The starting design was an antibody Fv set against the FAD assembly factor SdhE from Gammaproteobacteria. Its structures, like every effect on binding described here, were predicted by computation, not measured.

Target sequence: MSNIDGRLRWRCRRGTRELDLILGSFLESSYGGLDARQQGLFDRLLDCEDDRLQDWLLGEVEPDDAGLAEIVAIIRRTR

Starting design: VH: QVQLQESGPGLVKPSETLSLTCTVSGGSIKSGRYVWTWIRQSPGKGLEWIGHIRSAGRTYYNPSLKSRLTISIDTSKTQFSLKLSSVTAADTAIYYCVRDDKKIGSYIWGQGTMVTVSS VL: DIQMTQSPSSLSASVGDRVTITCQASQDIDNYLNWYQQKPGKAPKLLIYDATNLQTGVPSRFSGSGSGTDFTFTISSLQPEDIATYFCQHGVGEVLAFGGGTKVEIK

Modelled complex:
């Protein structure tokens, strides 16, 4: 149940050093502590475009979607 | 519905560069969910993964082809491309472009285009 | 690199026969193995994903089993429309690998 899927691990590797570090470290350190709803939010976040992820996770832009905003805030806090 | 279509010359001379383009219609090429892939099929080697590219431009290549291979993406044109330099008869194959859905492990295949390397 | 060894390379069977094809991975790939059907002149079609899961719309006579390094694909009762080449494929991670394929013909 806290078993990290090989697909999920691969989907965190976006091809930029900073995104790979942020998403990869969150997956390994914090993802297992999320409840099922929050894990679903993370799954949705990984479907987003890389330039949006850069804006939200590396920049100061807030997602318009409340669920994405929630998971982005969680990731930012655990850095 | 998402469709992929290969285009490019069907005949390439030995030692030249094979160049193909895949046009993606009916969907965005920017999503982080998908990986844009080239696969080829020859009578002698069956199906062979060539390499892939993410929308942000990160590539990963089959080690056996890496020294001759360039894959690129143009998200504004919804296209990705393949260049394979210094071709020989061993590169004669049907070339497929493929959308790899890394979330669920499924593929959408292009129609395939035959490339013959011949003097 | 992960190599997939698929056997047999070809087989001939009668309508109604049970057909079995195997793939062996050079290292543990968990359950991340797919099975494809390819008819002449067509792109490959996914039948089984993650070793055992039947793709939507695929007849139930097709099945898969195994994990780790040893995988089996079965057609429980061969039909005339099942004439095709079948191959396994490992597709998680950076490197993708295909089995050599199995050509299935009717006697």
């Amino acid at each position: 149940m806290s078993n990290i899927d090989g697909r999920l691990r691969w989907r965190c590797r976006r091809g930029t050093r900073e995104l790979d570090l942020i998403l990869g470290s969150f997956l390994e350190s914090s993802y297992g502590g999320l409840d099922a709803r929050q894990q679903g939010l993370f799954d949705r976040l990984l479907d987003c475009e890389d330039d949006r992820l850069q804006d939200w996770l590396l920049g100061e832009v807030e997602p318009d979607d409340a669920g994405l905003a929630e998971i982005v805030a969680i990731i930012r806090r655990t850095r | 519905q998402v469709q992929l279509q290969e285009s490019g010359p069907g005949l390439v001379k030995p030692s030249e560069t094979l160049s193909l383009t895949c046009t993606v219609s009916g969907g965005s090429i920017k999503s982080g969910r998908y990986v844009w892939t080239w696969i080829r099929q020859s009578p002698g080697k069956g199906l062979e993964w060539i390499g892939h590219i993410r929308s942000a431009g990160r590539t990963y290549y089959n080690p056996s082809l890496k020294s001759r291979l360039t894959i690129s993406i143009d998200t504004s044109k919804t296209q990705f491309s393949l260049k394979l330099s210094s071709v020989t008869a061993a590169d004669t194959a049907i070339y497929y472009c493929v959308r790899d859905d890394k979330k669920i492990g499924s593929y959408i295949w292009g129609q395939g285009t035959m490339v013959t390397v011949s003097s | 690199d992960i190599q997939m060894t698929q056997s047999p390379s070809s087989l001939s069977a009668s309508v109604g026969d049970r057909v079995t094809i195997t793939c062996q991975a050079s290292q543990d790939i968990d359950n991340y193995l797919n099975w494809y059907q390819q008819k002449p002149g067509k792109a490959p079609k996914l039948l089984i994903y993650d070793a055992t899961n039947l793709q939507t719309g695929v007849p139930s006579r097709f099945s898969g089993s195994g994990s780790g390094t040893d995988f089996t694909f079965t057609i429980s009762s061969l039909q005339p429309e099942d004439i095709a080449t079948y191959f396994c494929q490992h597709g998680v991670g950076e490197v993708l690998a295909f089995g050599g394929g199995t050509k299935v013909e009717i006697k």

Residues are numbered sequentially along each chain, not by an antibody scheme. Heavy-chain CDR-H1 lay along target Asp47 to Glu49, CDR-H2 reached from Trp10 to Asp20, and CDR-H3 met Trp10, Arg11, Asp43 and Asp47. The light chain covered target Asp5 to Arg7 and shared Trp10 and Arg13. Each trial was compared with the baseline, the best design up to that point.

## Trial 1: heavy-chain Arg33

Predicted affinity fell with heavy-chain R33L. The CDR-H1 arginine had rested against target Asp47, and the leucine variant could not be placed reliably. A positive side chain probably suited this acidic neighbor better than a hydrocarbon.

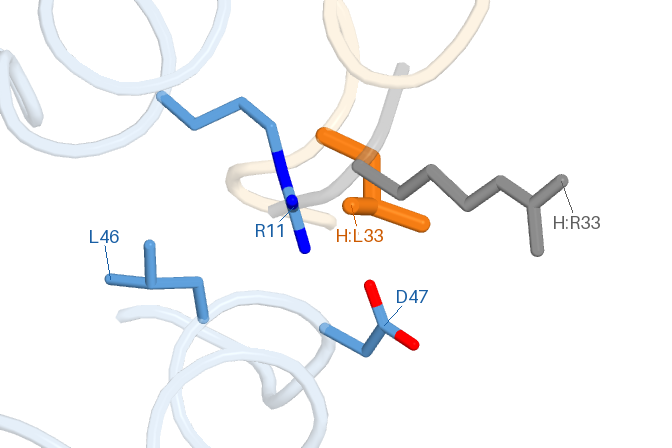
Heavy-chain R33L near target Arg11, Leu46 and Asp47, with the old side chain gray, the new one orange and target residues blue. In every panel, a dashed line is a polar contact in that particular model; the description keeps to bonds found in a majority of the models.

## Trial 2: light-chain Glu94

Light-chain E94F scored below the baseline. In CDR-L3, the glutamate had hydrogen-bonded to target Trp10 and formed a salt bridge with Arg13. The variant's pose was uncertain, but a phenylalanine side chain can supply neither bond, a likely cause of the decline.

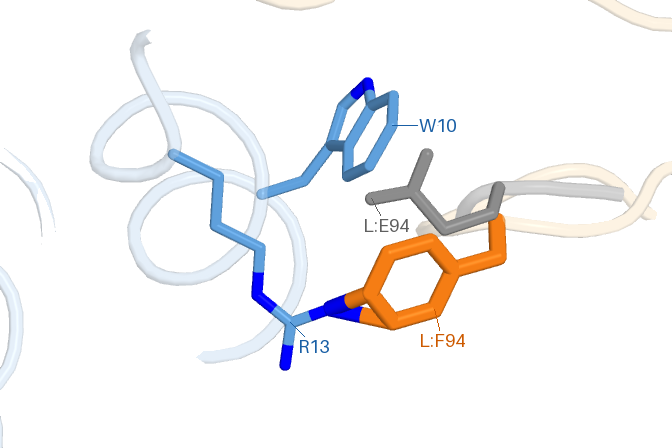
Light-chain E94F beside target Trp10 and Arg13.

## Trial 3: heavy-chain Ser31

Computed binding dropped sharply with heavy-chain S31E. The CDR-H1 serine had hydrogen-bonded to the backbone of target Asp47. No dependable structure emerged, though the larger glutamate may have fitted poorly and been repelled by target Asp47 and Glu49.

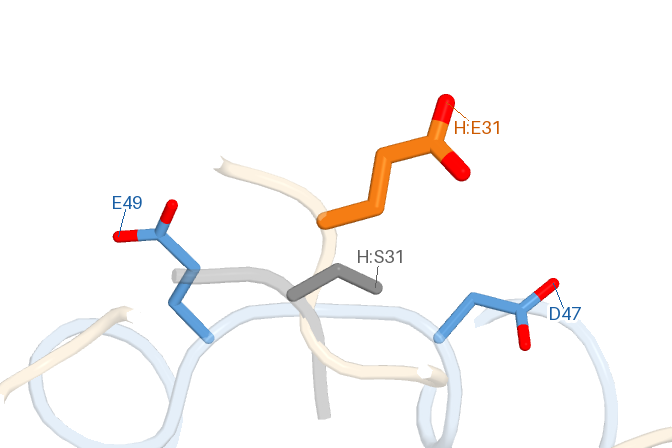
Heavy-chain S31E with target Asp47 and Glu49.

## Trial 4: heavy-chain Arg58

Heavy-chain R58E raised predicted affinity and entered the baseline. The charge reversal in CDR-H2 exchanged a salt bridge to target Asp20 for one to Arg13, keeping contact with Gly15. Heavy-chain Tyr60 also gained a hydrogen bond to Arg13, while heavy-chain Gly32 lost its bond to target Asp47. An acid plausibly suited this arginine-rich stretch of the target.

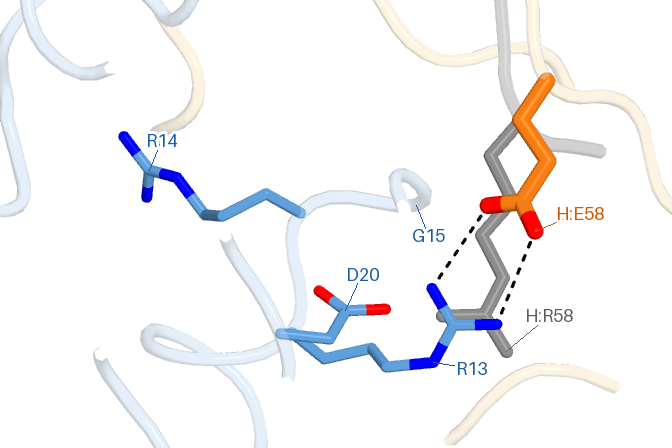
Heavy-chain R58E among target Arg13, Arg14, Gly15 and Asp20.

## Trial 5: heavy-chain Gly32

The calculation strongly disfavored heavy-chain G32L. The CDR-H1 glycine had lain in light contact with target Arg14, Leu46 and Cys48 to Asp50. With leucine the complex had no well-defined arrangement, perhaps because a side chain prevented so close an approach.

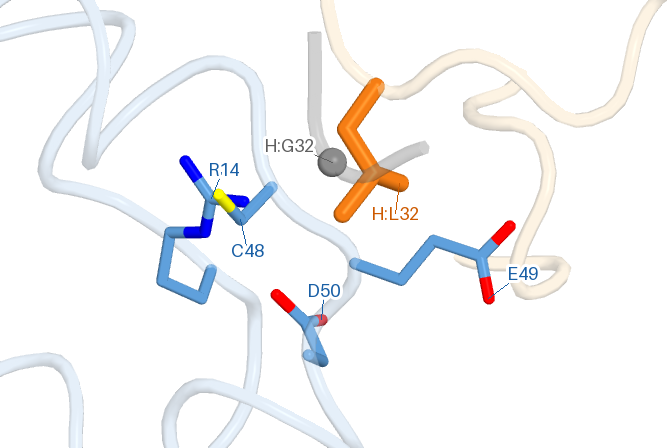
Heavy-chain G32L near target Arg14, Cys48, Glu49 and Asp50.

## Trial 6: heavy-chain Ala56

Heavy-chain A56S gave a better predicted binder and was carried forward. In CDR-H2, alanine had grazed target Asp50, and serine grazed both Asp50 and Arg14. Heavy-chain Gly32 recovered its backbone bond to target Asp47, but heavy-chain Glu58 and Tyr60 lost their bonds to Arg13. These mixed changes did not clearly explain the gain.

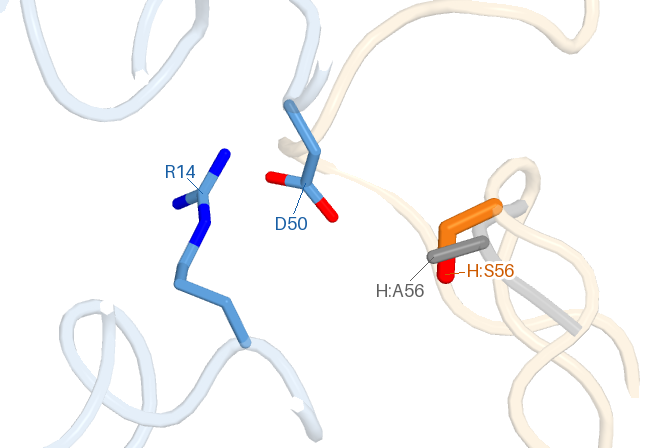
Heavy-chain A56S with target Arg14 and Asp50.

## Trial 7: light-chain Gly91

With light-chain G91D, predicted affinity fell steeply. The CDR-L3 glycine had only brushed target Arg7, whereas aspartate formed a salt bridge with it. However, heavy-chain Gly32 lost its bond to target Asp47, and heavy-chain Lys102 its packing against Trp10 and Arg11. The new ion pair apparently came at the expense of the wider fit.

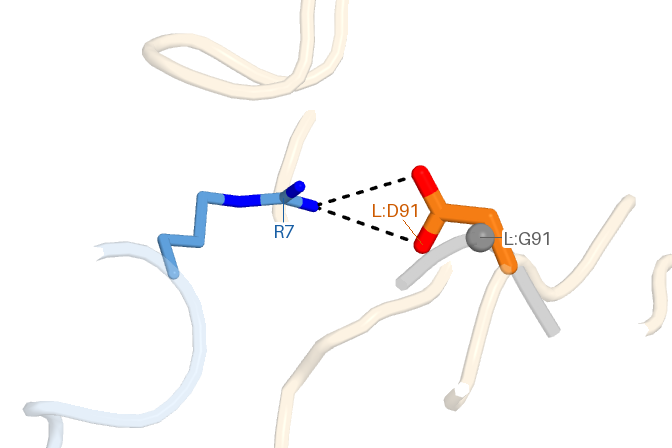
Light-chain G91D beside target Arg7.

## Trial 8: heavy-chain Arg33

Heavy-chain R33V scored far below the baseline. Valine still touched target Asp47, but heavy-chain Ser31 and Gly32 lost their hydrogen bonds to that residue, and heavy-chain Lys30 left target Glu49. Together with the leucine result, this suggested that arginine helped hold CDR-H1 against the acidic patch.

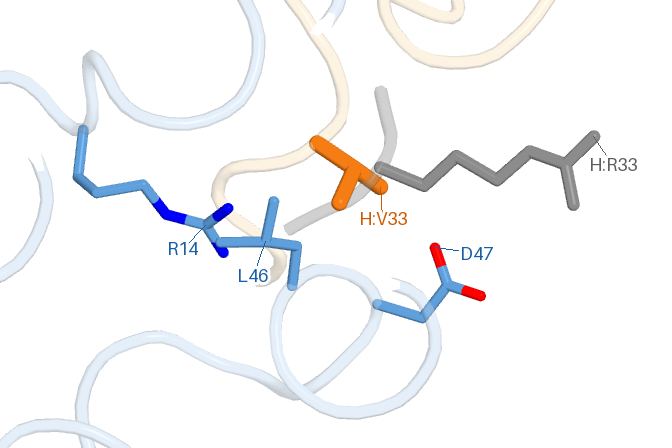
Heavy-chain R33V near target Arg14, Leu46 and Asp47.

## Trial 9: heavy-chain Ser31 and Val35

Together, heavy-chain S31I and V35F made a much poorer predicted binder. Isoleucine lay against target Asp47 to Glu49 without the serine's hydrogen bond, and phenylalanine did not keep the valine's slight contact with Trp10. CDR-H1 found new contacts, but its Gly32 lost the backbone bonds to target Asp47 and Cys48. Neither mutation could be blamed individually.

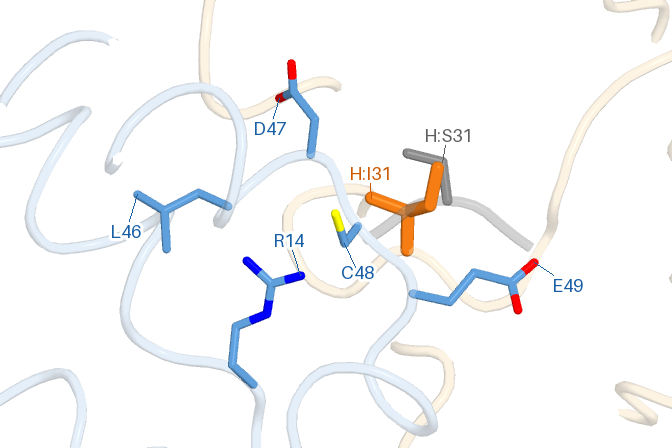
Heavy-chain S31I with target Arg14 and Leu46 to Glu49.

## Trial 10: heavy-chain Gly32

Heavy-chain G32K sent computed binding far down. Glycine had bonded, backbone to backbone, with target Asp47 and Cys48, and the lysine variant yielded no trustworthy pose. Although its charge complemented the nearby acids, lysine probably lacked room, as leucine may have.

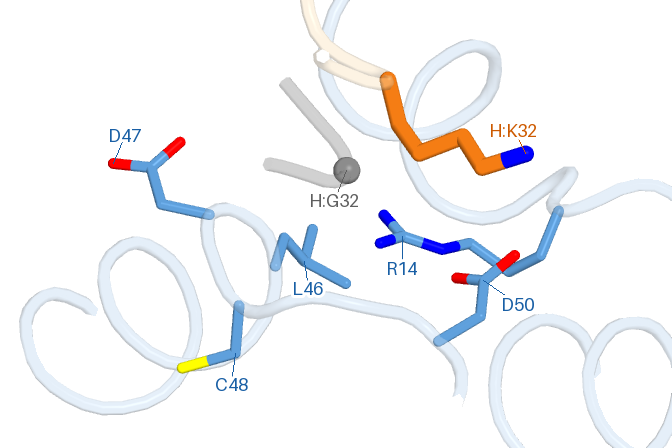
Heavy-chain G32K among target Arg14, Leu46, Asp47, Cys48 and Asp50.

## Trial 11: light-chain Asp50

Predicted affinity was much lower after light-chain D50Q. The CDR-L2 aspartate had formed a salt bridge with target Arg7, against which the neutral glutamine merely packed. New heavy-chain contacts with target Trp10 and Arg13 did not compensate, suggesting that the short acid mattered.

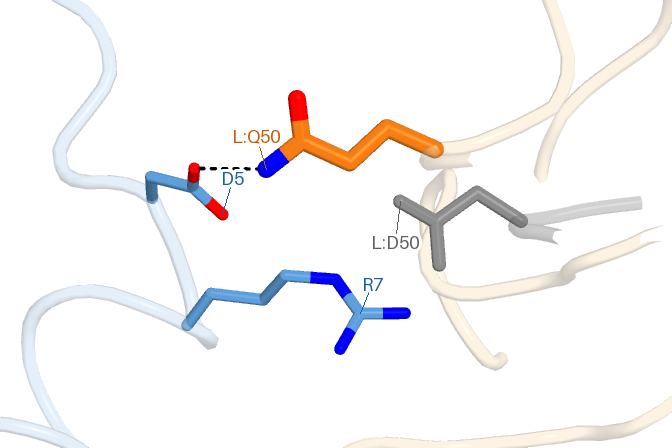
Light-chain D50Q near target Asp5 and Arg7.

## Trial 12: heavy-chain Lys102 and light-chain Asp50

The combination of heavy-chain K102H and light-chain D50E was heavily disfavored by the calculation. The CDR-H3 lysine had packed against target Trp10 and Arg11 and bonded to the Arg13 backbone, while the aspartate had paired with Arg7. Histidine shortened one side chain and glutamate lengthened the other, but the pose was unresolved and their effects were inseparable.

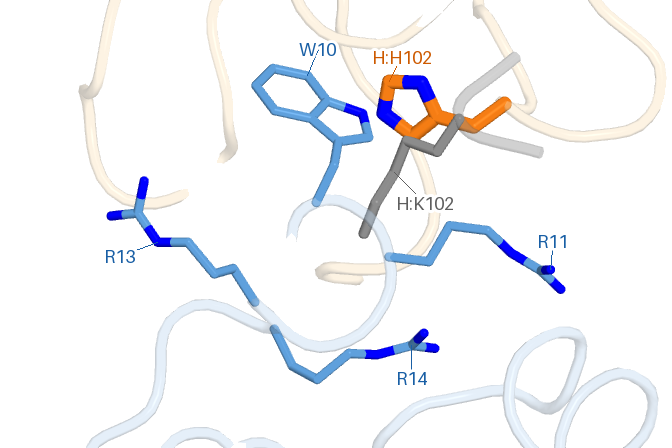
Heavy-chain K102H with target Trp10, Arg11, Arg13 and Arg14.

## Trial 13: light-chain Tyr32

Computed binding went down with light-chain Y32D. The CDR-L1 tyrosine had covered target Gly6 and Arg7, hydrogen-bonding to their backbone and to Asp5. Aspartate hardly reached Gly6 and Arg7, so the ring's size and hydroxyl seemed more useful than another negative charge.

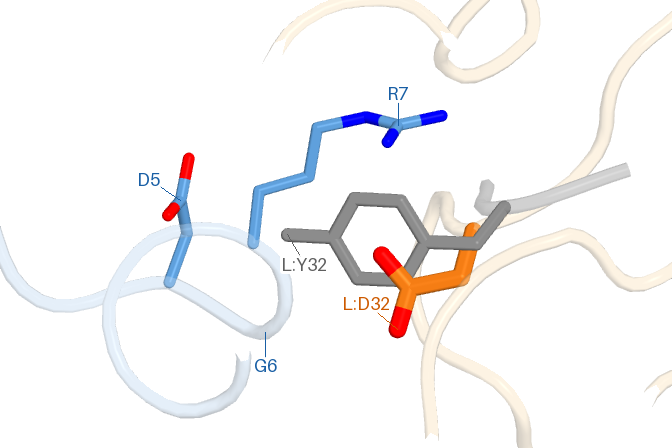
Light-chain Y32D beside target Asp5, Gly6 and Arg7.

## Trial 14: heavy-chain Lys103

Heavy-chain K103L caused a large fall in predicted affinity. Despite lying against the like-charged target Arg11, this CDR-H3 lysine had formed salt bridges with Asp43 and Asp47. The variant could not be positioned with confidence, probably because leucine offered those acids no counter-charge.

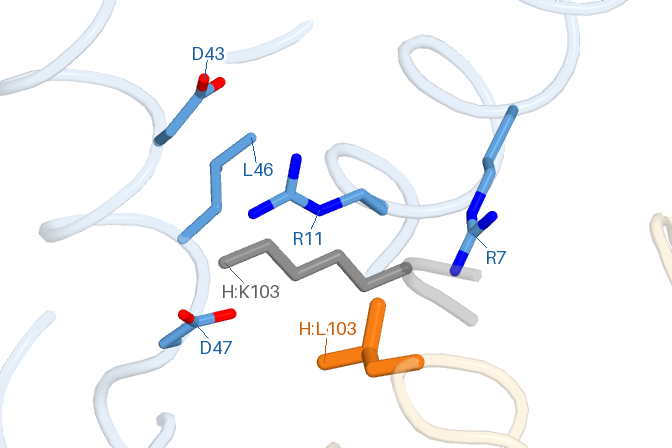
Heavy-chain K103L among target Arg7, Arg11, Asp43, Leu46 and Asp47.

## Trial 15: heavy-chain Arg54 and Lys102

Heavy-chain R54S and K102R together scored above the baseline, and both were kept. Serine gave up the CDR-H2 arginine's bond to the target Arg13 backbone and only skimmed Arg14, but removed a positive charge from beside them. Arg102 retained the lysine's contacts and added hydrogen bonds to target Arg7 and Trp10. Heavy-chain Ser56 bonded to the Arg14 backbone, and heavy-chain Glu58 regained its salt bridge with Arg13. Reduced repulsion, added bonding or both may have been responsible.

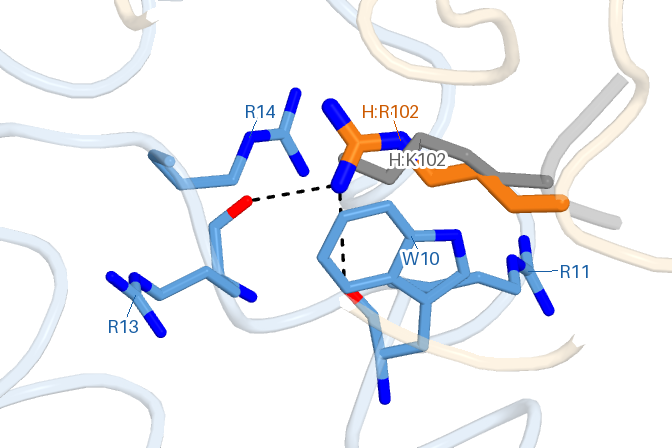
Heavy-chain K102R with target Trp10, Arg11, Arg13 and Arg14.

## Trial 16: heavy-chain Gly32

Heavy-chain G32S was a far poorer predicted binder. Serine hydrogen-bonded to target Arg14 and Asp50 in place of glycine's backbone bonds to Asp47 and Cys48. Heavy-chain Lys30, Ser31 and Arg33 also lost their contacts, so even a small side chain appeared to displace the loop.

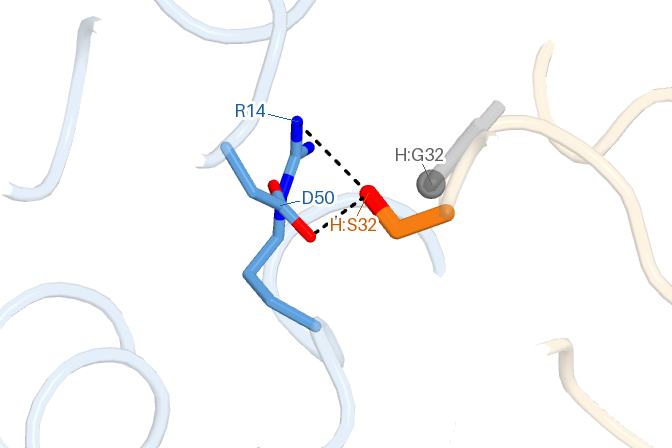
Heavy-chain G32S near target Arg14 and Asp50, with the old binder laid onto the new pose.

## Trial 17: heavy-chain Gly32 and Arg102

Predicted affinity fell greatly when heavy-chain G32N was combined with R102N. Glycine had bonded to target Asp47 and Cys48, and arginine to Arg7, Trp10 and Arg13, but the variant had no credible pose. The loss matched the other Gly32 substitutions, leaving the effect of the shorter Asn102 unknown.

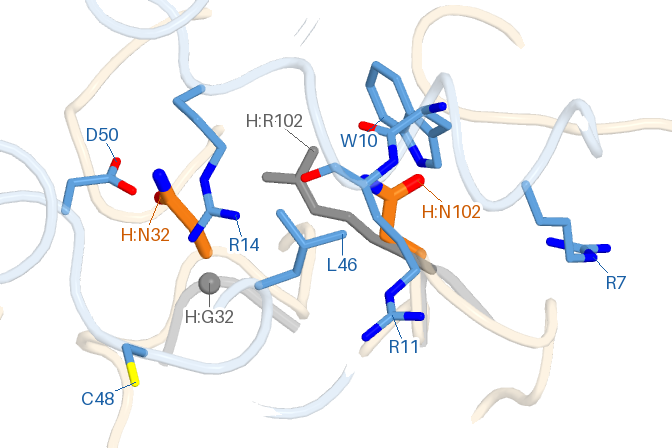
Heavy-chain G32N and R102N, laid onto the earlier design's pose, near target Arg7, Trp10, Arg11, Arg14, Leu46, Cys48 and Asp50.

## What the predictions favored

The best design came from trial 15 and carried heavy-chain R54S, A56S, R58E and K102R. Its predicted binding was far better than that of the start, with a moderately confident interface.

Final design: VH: QVQLQESGPGLVKPSETLSLTCTVSGGSIKSGRYVWTWIRQSPGKGLEWIGHISSSGETYYNPSLKSRLTISIDTSKTQFSLKLSSVTAADTAIYYCVRDDRKIGSYIWGQGTMVTVSS VL: DIQMTQSPSSLSASVGDRVTITCQASQDIDNYLNWYQQKPGKAPKLLIYDATNLQTGVPSRFSGSGSGTDFTFTISSLQPEDIATYFCQHGVGEVLAFGGGTKVEIK

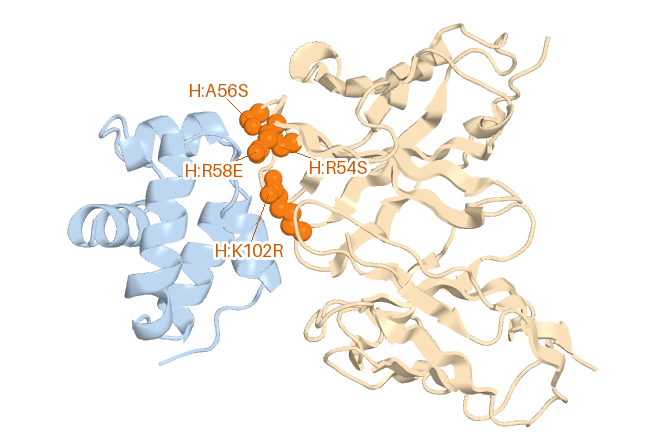
The whole final complex, with the target pale blue, the binder pale orange and side chains that differ from the start as orange spheres.

At the target's acidic patch, from Asp43 to Asp50, the predictions favored heavy-chain Gly32 for close backbone pairing, flanked by a small hydrogen-bonding Ser31 and a positive Arg33, with Lys103 bridging Asp43 and Asp47. Around target Trp10 to Gly15, they favored acids at heavy-chain 58 and light-chain 94, a small polar serine at heavy-chain 56, and heavy-chain Ser54 together with the long, hydrogen-bonding Arg102. At target Asp5 to Arg7, they preferred the light chain's aromatic Tyr32, acidic Asp50 and compact Gly91.

The calculation disfavored every side chain tried at heavy-chain 32, an acid at heavy-chain 31, and hydrophobic replacements for charged contact residues. It also disfavored new salt bridges or hydrogen bonds that pulled CDR-H1 away from the target backbone.